# Questions to Put to a Nanobody Facing General Stress Protein 13

Target, General stress protein 13 from Staphylococcus (possibly one domain of it): MNNYKIGQHIKVRVTGIQPYGAFVETPNHTEGLIHISEIMDDYVHNLKKFLSEGQIVKAKILSIDDEGKLNLSLKDNDYFKIMSVRRKNNQY

Starting nanobody, the binder, numbered sequentially along its chain: QVQLVESGGGLAKPGGSLRLSCVATGTLTNVNAKGWYRQAPGKDRELVAEIFSSGLTYYADSVKGRFTISRDDAKNAVYLQMSDLKSEDTAVYYCNIREYINGGGGPSVKHYWGQGTRVTVSS

Folding the sequences together gives this model.
Amino acid sequence: MNNYKIGQHIKVRVTGIQPYGAFVETPNHTEGLIHISEIMDDYVHNLKKFLSEGQIVKAKILSIDDEGKLNLSLKDNDYFKIMSVRRKNNQY
Amino acid sequence: QVQLVESGGGLAKPGGSLRLSCVATGTLTNVNAKGWYRQAPGKDRELVAEIFSSGLTYYADSVKGRFTISRDDAKNAVYLQMSDLKSEDTAVYYCNIREYINGGGGPSVKHYWGQGTRVTVSS
Repeated sequence: MNNYKIGQHIKVRVTGIQPYGAFVETPNHTEGLIHISEIMDDYVHNLKKFLSEGQIVKAKILSIDDEGKLNLSLKDNDYFKIMSVRRKNNQY
Repeated sequence: QVQLVESGGGLAKPGGSLRLSCVATGTLTNVNAKGWYRQAPGKDRELVAEIFSSGLTYYADSVKGRFTISRDDAKNAVYLQMSDLKSEDTAVYYCNIREYINGGGGPSVKHYWGQGTRVTVSS
């Protein structure tokens, strides 16, 4: 029913944490993945420091595969942008 | 090969209680979550509660404080204790288990579903 579009920002619920990324689900139960490289501009070693199962986050759709699964990014999310800036400032 | 068998549904009065049980047969190796969905007539299936392999739980707002999910990993079981039942809780309740998979299309999840158990709440 609902058609998602590349570039769209949507709220998703984190449903699983793996070393390579976070599984998420949209309100209409569409599966998505946020790759670990898409959390913020800085390198992220451990996803569990930034995301928890059940958490709701606003993410940007980067692509949609043949099965309708979403690949998403948190780099445009205001909260994670602020965290990235703070980490760069604290590295001096 | 994995089968989910639900039990514990039935008729209840408002304010009453039921306990749903779901037992998985077969082998589950990479479990992400176990949970309960429900579907009322003419409505979409909705997530009611789930428990992640980490032990964290999630509840829909409509059931918070009234329903409790639990599991027994030794028995391959997941339970839903339903208390203070309301007519709005009338639905078919489905057990669901989510398993991480990594096939030719990359990382994904696989859902296993039970056949459902009916809960009717009426005076």

Every structure and every outcome below is a computed prediction; none of it was measured at the bench.

## S108L

Q: Take the starting nanobody as the template, meaning the best design so far. S108 sits in CDR3, the third binding loop. Does the S108L variant enhance binding of the binder to the target?

A: No, it is predicted to reduce binding, and the template stays as it is. In the template, S108 hydrogen-bonds to the target's E31. Leucine's side chain is larger and purely hydrocarbon, so it cannot make that bond. The model does not place L108 reliably, so its new contacts can't be read. The likely reason for the drop is a lost polar partner for a charged target residue.

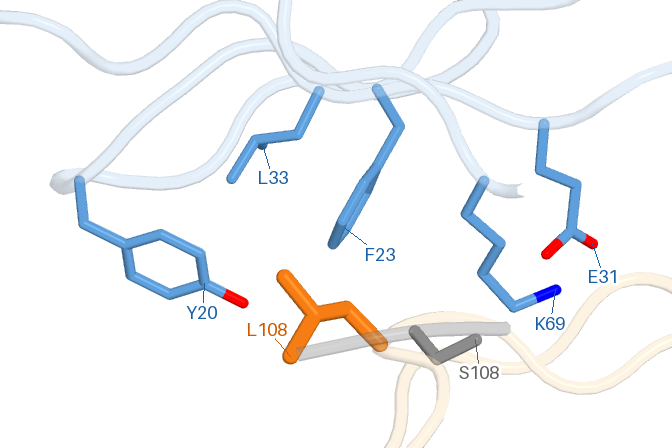
S108L in close-up, with the old side chain in gray, the new one in orange and target residues Y20, F23, E31, L33 and K69 in blue. Only one of the repeated predictions is pictured each time, with dashes for its possible hydrogen bonds; a bond that most other predictions lack is treated as absent in the text.

## S54G with S108P

Q: Now two substitutions arrive together, S54G in CDR2 (the second binding loop) and S108P in CDR3. Rank the pair against the template: which binds the target more strongly?

A: The template is predicted to bind more strongly, so neither substitution is kept. Before the change, S54 hydrogen-bonds to the target's E53 and S108 to its E31. Glycine has no side chain to offer, and proline's has no polar group, so both side-chain bonds should go. Neither new residue is positioned with any certainty. Because the two changes come as a pair, the round cannot say which one costs more.

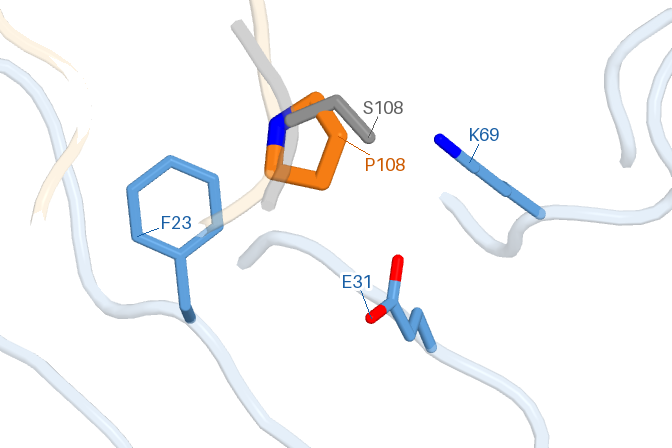
S108P in close-up, with target residues F23, E31 and K69.

## E50L

Q: E50, in CDR2, carries a negative charge. Would you expect E50L to help this binder engage the target?

A: No, predicted engagement seems unaffected, and the template keeps E50. This may surprise you, because E50 forms a salt bridge with the target's R13, and leucine cannot. In the model, L50 only grazes the target's E25. The contacts alone do not explain why so little changes. One inference is that this salt bridge adds little net strength, since charged groups must give up water to pair.

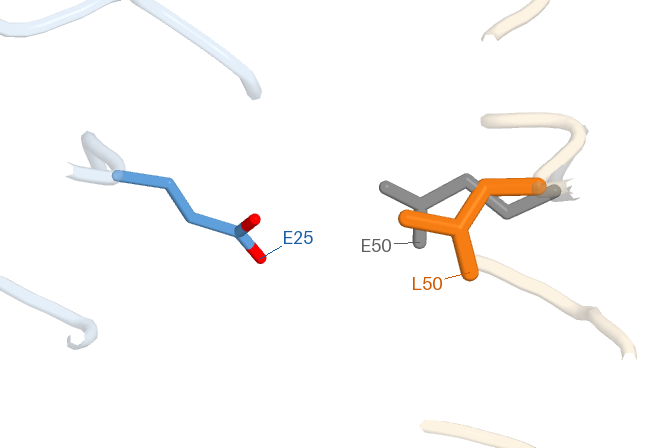
E50L in close-up, the old binder laid onto the new pose, with target residue E25.

## S54A

Q: Here S54 changes alone. Does the S54A variant enhance binding of the binder to the target?

A: No, it is predicted to reduce binding, and the template carries on with serine. Alanine is close to serine in size but lacks the hydroxyl, so the side-chain hydrogen bond to the target's E53 cannot survive. A32-style guesses about new contacts would be unsafe, as the model leaves A54 poorly defined. With so small a change, the missing hydroxyl is the natural suspect.

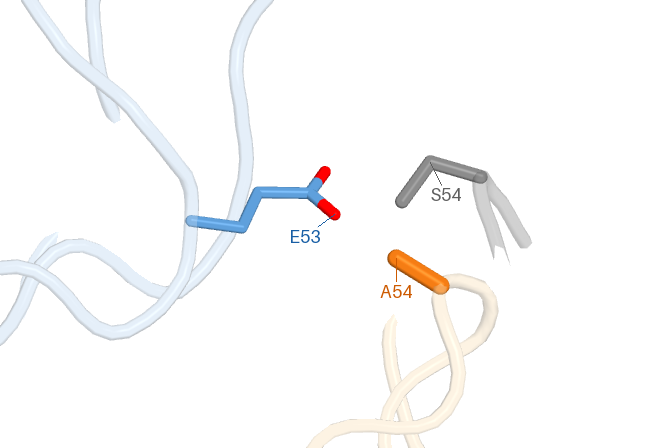
S54A in close-up, with target residue E53.

## Y100R

Q: Y100 lies in CDR3. Rank Y100R against the template: which binds the target more strongly?

A: The template is predicted to bind more strongly, and Y100 remains. The tyrosine packs against the target's G16, Q18 and F23. Arginine is long enough to reach out, but it swaps an aromatic ring for a flexible, positively charged chain. Its position in the model is uncertain. A plausible reading is that a surface containing F23 suits a ring better than a charge.

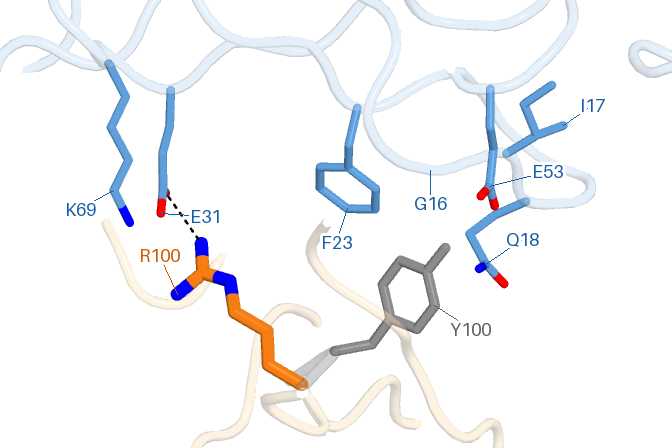
Y100R in close-up, with target residues G16, I17, Q18, F23, E31, E53 and K69.

## S54R

Q: Back to S54, whose partner E53 on the target is negatively charged. Would you expect S54R to help this binder engage the target?

A: No, it is predicted to hinder engagement, so serine stays in the template. On charge alone, arginine beside E53 sounds attractive. Yet S54 already hydrogen-bonds to E53, and the model finds no dependable position for R54. Arginine is far bulkier than serine, and size may be what counts against it. Opposite charges nearby do not guarantee a gain.

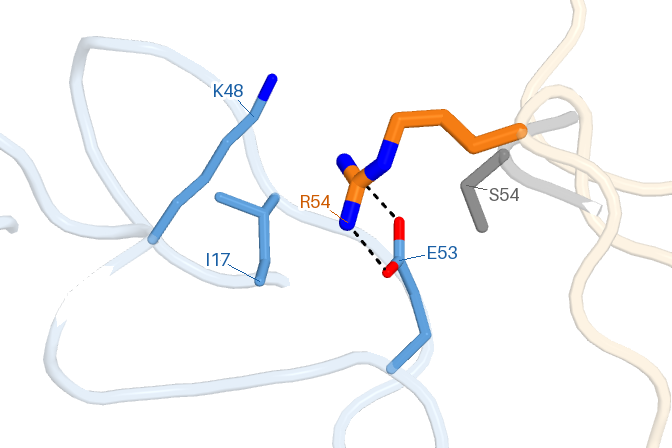
S54R in close-up, with target residues I17, K48 and E53.

## S54G with S108T

Q: Two substitutions again: S54G in CDR2 and S108T in CDR3. Does the double variant enhance binding of the binder to the target?

A: No, it is predicted to reduce binding, and both serines stay. S54 loses its side chain and with it the hydrogen bond to the target's E53. S108 bonds to the target's E31, and threonine keeps a hydroxyl that could in principle do the same, but neither replacement is modelled clearly enough to check. The loss at position 54 may be enough to explain the result. Whether S108T is harmless by itself remains open.

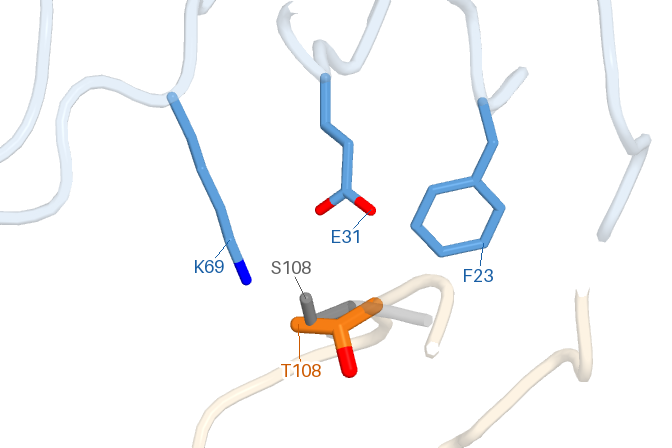
S108T in close-up, with target residues F23, E31 and K69.

## F52I with Y100E

Q: This round removes two aromatic rings, through F52I in CDR2 and Y100E in CDR3. Rank the double variant against the template: which binds the target more strongly?

A: The template is predicted to bind more strongly, and both rings are retained. F52 packs on the target's T15 and E53, while Y100 packs on G16, Q18 and F23. Isoleucine is greasy but not aromatic; glutamate is neither, and is charged. The model settles neither newcomer. Losing ring contacts at two places is a reasonable explanation, though the shares cannot be divided.

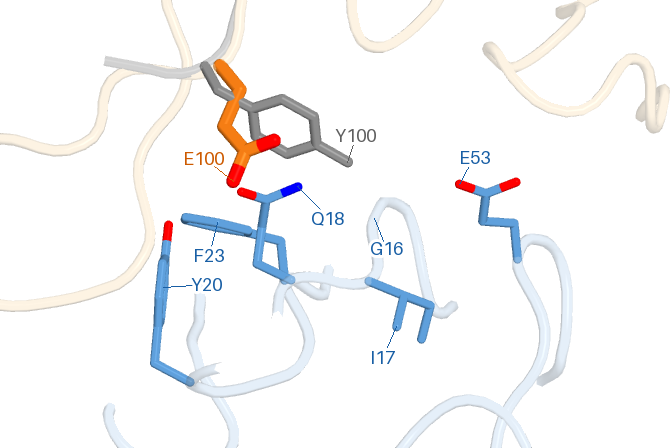
Y100E in close-up, the variant laid onto the earlier design's pose, with target residues G16, I17, Q18, Y20, F23 and E53.

## F52Y

Q: F52Y keeps the ring in CDR2 and adds one hydroxyl. Would you expect it to help this binder engage the target?

A: Yes, it is predicted to help, and the template now carries F52Y. F52 packs on the target's T15 and E53. Y52 keeps both contacts, adds packing on G54 and hydrogen-bonds to R13. Elsewhere, the binder's framework gains too: Y37 hydrogen-bonds to the target's E25, the backbone of R45 to H29, and L47 packs on R13. A ring with a polar tip probably suits this mixed patch.

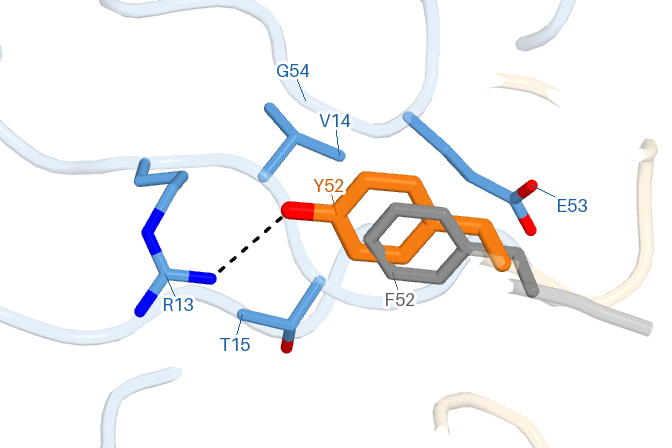
F52Y in close-up, with target residues R13, V14, T15, E53 and G54.

## Y52I

Q: Now the new tyrosine is itself replaced. Does the Y52I variant enhance binding of the binder to the target?

A: No, it is predicted to reduce binding by a large margin, and Y52 stays. Isoleucine gives up both the ring, which packs on the target's T15, E53 and G54, and the hydroxyl, which allows the bond to R13. The model has no firm position for I52. The size of the drop suggests that greasiness alone is a poor substitute for tyrosine here.

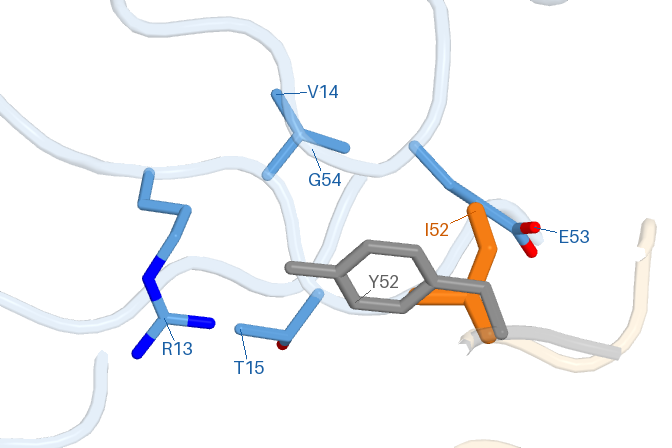
Y52I in close-up, the variant laid onto the earlier design's pose, with target residues R13, V14, T15, E53 and G54.

## V109L

Q: V109 is a small hydrophobic residue in CDR3. Rank V109L against the template: which binds the target more strongly?

A: The variant is predicted to be stronger, and the template now holds F52Y and V109L. V109 packs on the target's F23. L109 packs on F23 and E31, and its backbone hydrogen-bonds to E31. The gain comes despite losses in the framework, where Y37 and R45 let go of E25 and H29. Leucine's slightly larger side chain may simply fill the space beside F23 better.

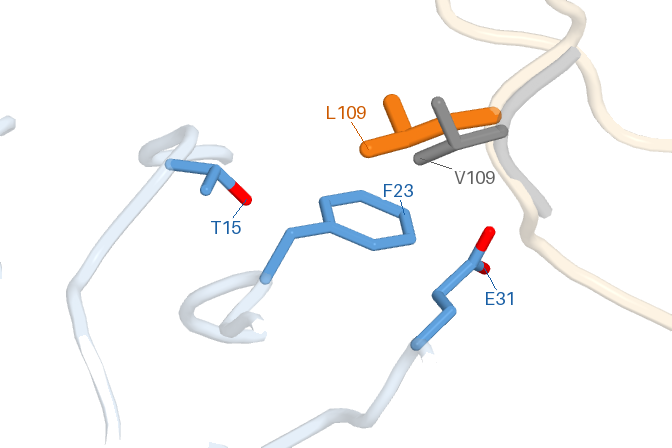
V109L in close-up, with target residues T15, F23 and E31.

## G105S

Q: G105 sits in CDR3 with no steady contact to the target. Would you expect G105S to help this binder engage it?

A: No, predicted engagement seems unaffected, and the template keeps glycine for now. S105 makes only a fleeting approach to the target's E67. A small polar residue that starts with no partner and gains almost none has little to contribute, which fits the flat result.

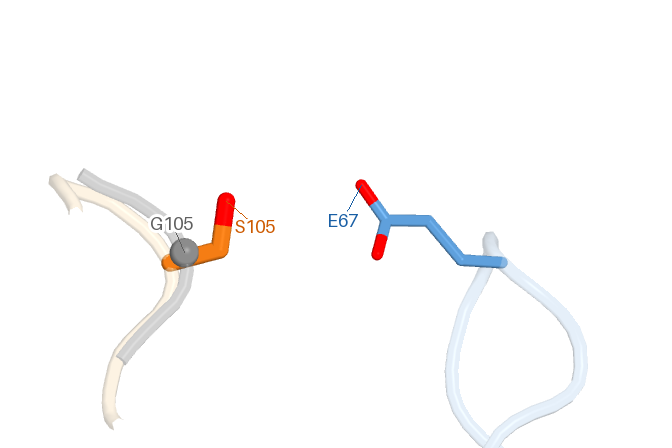
G105S in close-up, with target residue E67.

## L109D

Q: Position 109 returns, this time with a negative charge. Does the L109D variant enhance binding of the binder to the target?

A: No, it is predicted to reduce binding severely, and L109 stays. The leucine packs on the target's F23 and E31, with its backbone bonded to E31. Aspartate would bring a negative charge to a place already occupied by a hydrophobic ring and a negative glutamate. D109 itself is not modelled dependably, but repulsion and lost hydrophobic packing are both plausible causes.

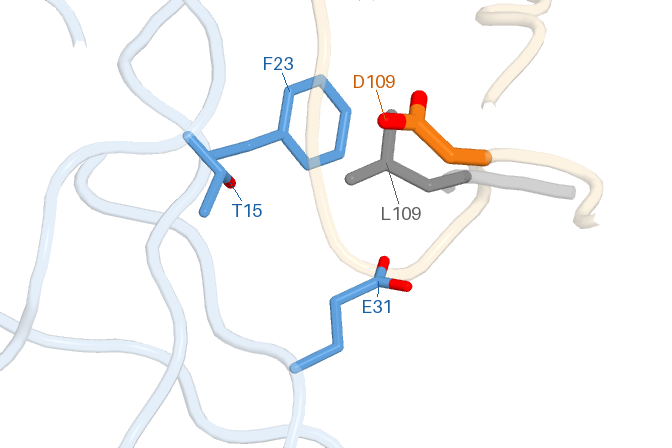
L109D in close-up, the variant laid onto the earlier design's pose, with target residues T15, F23 and E31.

## L56F

Q: L56, in CDR2, only skims the target's S52 and E53. Rank L56F against the template: which binds the target more strongly?

A: The template is predicted to bind more strongly, so L56 is kept. Curiously, F56 touches more, packing on the target's E53 and G54, and the binder's P107 gains packing on L33. Against that, Y58 loses its packing on R13. That loss may matter, but the contacts do not settle the question. More contact at the changed residue need not mean a better interface.

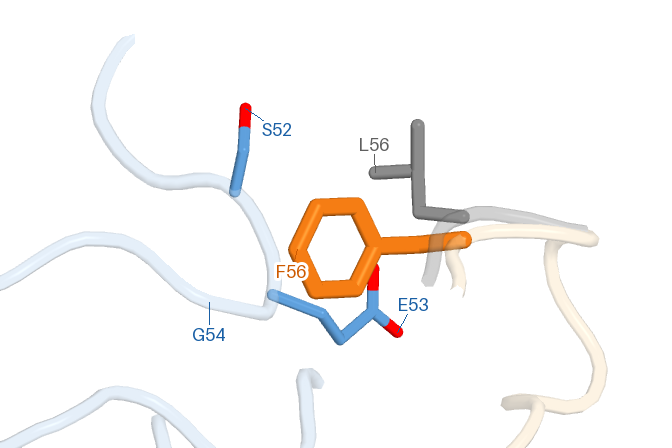
L56F in close-up, with target residues S52, E53 and G54.

## Y52F with Y100R

Q: Y52F takes a hydroxyl from CDR2, while Y100R takes a ring from CDR3. Would you expect the pair to help this binder engage the target?

A: No, it is predicted to hinder engagement strongly, and both tyrosines stay. Y52 hydrogen-bonds to the target's R13 and packs on T15, E53 and G54. Y100 packs on G16, Q18 and F23, and its side chain bonds to the backbone of I17. Neither replacement has a reliable position. Y100R already ranked worse alone on the starting design, so it may contribute here, but this pair does not isolate it.

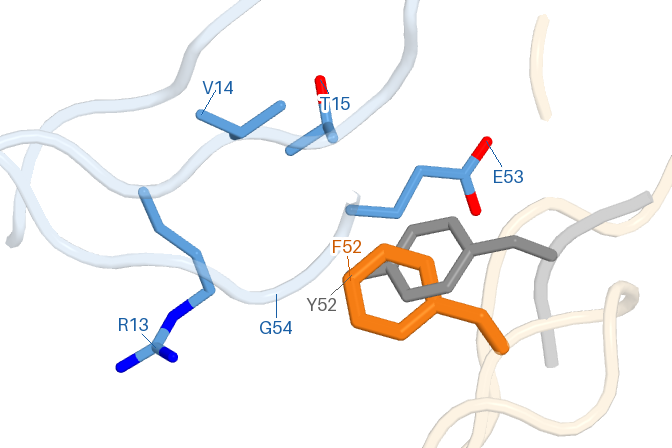
Y52F in close-up, with target residues R13, V14, T15, E53 and G54.

## N32A

Q: N32, in CDR1, the first binding loop, uses its side chain to hydrogen-bond to the backbone of the target's T15. Does the N32A variant enhance binding of the binder to the target?

A: Yes, it is predicted to enhance binding, and N32A joins F52Y and V109L in the template. A32 loses the bond and just brushes T15. Meanwhile the framework contacts return: Y37 bonds to the target's E25 and packs on H29, and the backbone of R45 bonds to H29. Perhaps asparagine's bond did not repay the cost of stripping water from a polar side chain.

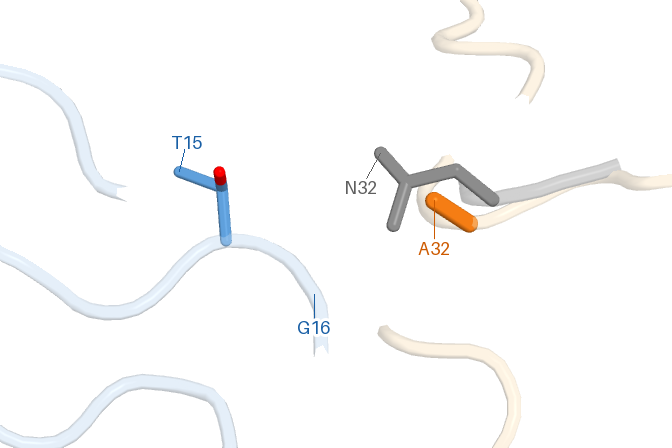
N32A in close-up, with target residues T15 and G16.

## R98K with G105S

Q: R98K swaps one positive residue for another in CDR3, and G105S comes back alongside it. Rank the pair against the template: which binds the target more strongly?

A: The variant is predicted to be stronger, and both substitutions enter the template. R98 packs on the target's T15 and forms salt bridges with E25 and E31, but sits near the like-charged R13. K98 keeps T15 and E25, loses E31, and no longer shows the close approach to R13. Easing that repulsion may help. S105 has no steady contact, and G105S was neutral alone in an earlier template, yet the pair still does not prove that R98K earns the gain.

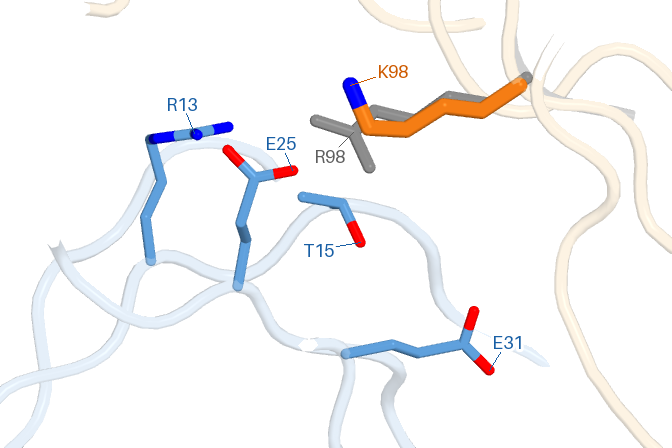
R98K in close-up, with target residues R13, T15, E25 and E31.

## Y52F

Q: Y52F now stands alone, removing just the hydroxyl. Would you expect it to help this binder engage the target?

A: No, it is predicted to hinder engagement, and Y52 holds its place. F52 still packs on the target's T15, E53 and G54, and the binder's Y58 even gains packing on G54. What disappears is the hydrogen bond to R13. Since the ring contacts persist, the hydroxyl probably accounts for the difference, in keeping with the earlier gain from F52Y.

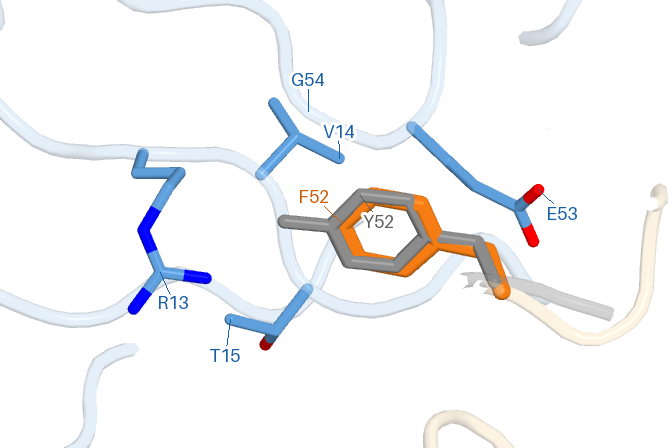
Y52F in close-up, with target residues R13, V14, T15, E53 and G54.

## Y52Q

Q: If the hydroxyl matters, could a polar side chain without a ring do the job? Does the Y52Q variant enhance binding of the binder to the target?

A: No, it is predicted to reduce binding by a wide margin, and Y52 stays. Glutamine can hydrogen-bond, but it has no ring to pack on the target's T15, E53 and G54. The model leaves Q52 without a trustworthy position. Polarity alone, it seems, cannot replace an aromatic residue here.

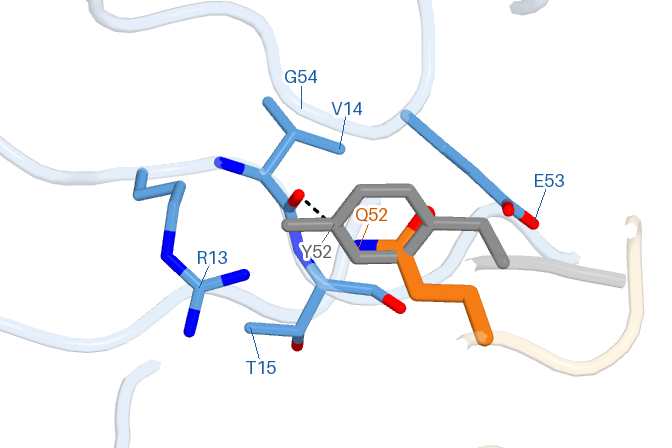
Y52Q in close-up, with target residues R13, V14, T15, E53 and G54.

## The final design

The best design overall is the last template, with N32A, F52Y, R98K, G105S and V109L. It is predicted to bind far more strongly than the starting nanobody.

Final nanobody: QVQLVESGGGLAKPGGSLRLSCVATGTLTNVAAKGWYRQAPGKDRELVAEIYSSGLTYYADSVKGRFTISRDDAKNAVYLQMSDLKSEDTAVYYCNIKEYINGGSGPSLKHYWGQGTRVTVSS

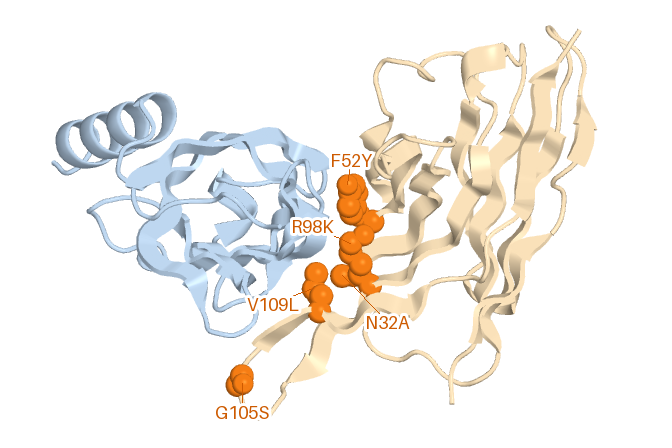
The whole final complex, with the target in pale blue, the binder in pale orange and the side chains that differ from the start as orange spheres.

## What this target wants from a binder

The predictions favor an aromatic residue with a polar tip at binder position 52. Tyrosine packs on the target's T15, E53 and G54 and reaches R13; phenylalanine ranks lower, and isoleucine or glutamine far lower. Position 100 also favors tyrosine, beside G16, Q18 and F23. Arginine ranks worse there alone, while glutamate was tried only in a pair.

Position 109 favors a hydrophobic side chain against F23, with leucine ahead of valine and aspartate to be avoided next to E31. Position 54 favors small, polar serine facing E53: alanine and arginine each rank worse alone, and glycine appears only in losing pairs. Serine is also the safer choice at 108, where leucine ranks worse, though proline and threonine were never tested alone.

Some positions ask for less. Alanine outranks asparagine at 32, despite losing a hydrogen bond. Leucine matches glutamate at 50 in the starting design, so that salt bridge looks dispensable there. At 56, leucine is favored over bulkier phenylalanine. Lysine at 98 is promising near E25, but its benefit was seen only together with G105S.

The broad advice is to place tyrosines where ring and hydroxyl both find partners, keep hydrophobic packing on F23, avoid adding negative charge near E31, and judge a substitution by the whole interface, not by its own contacts alone.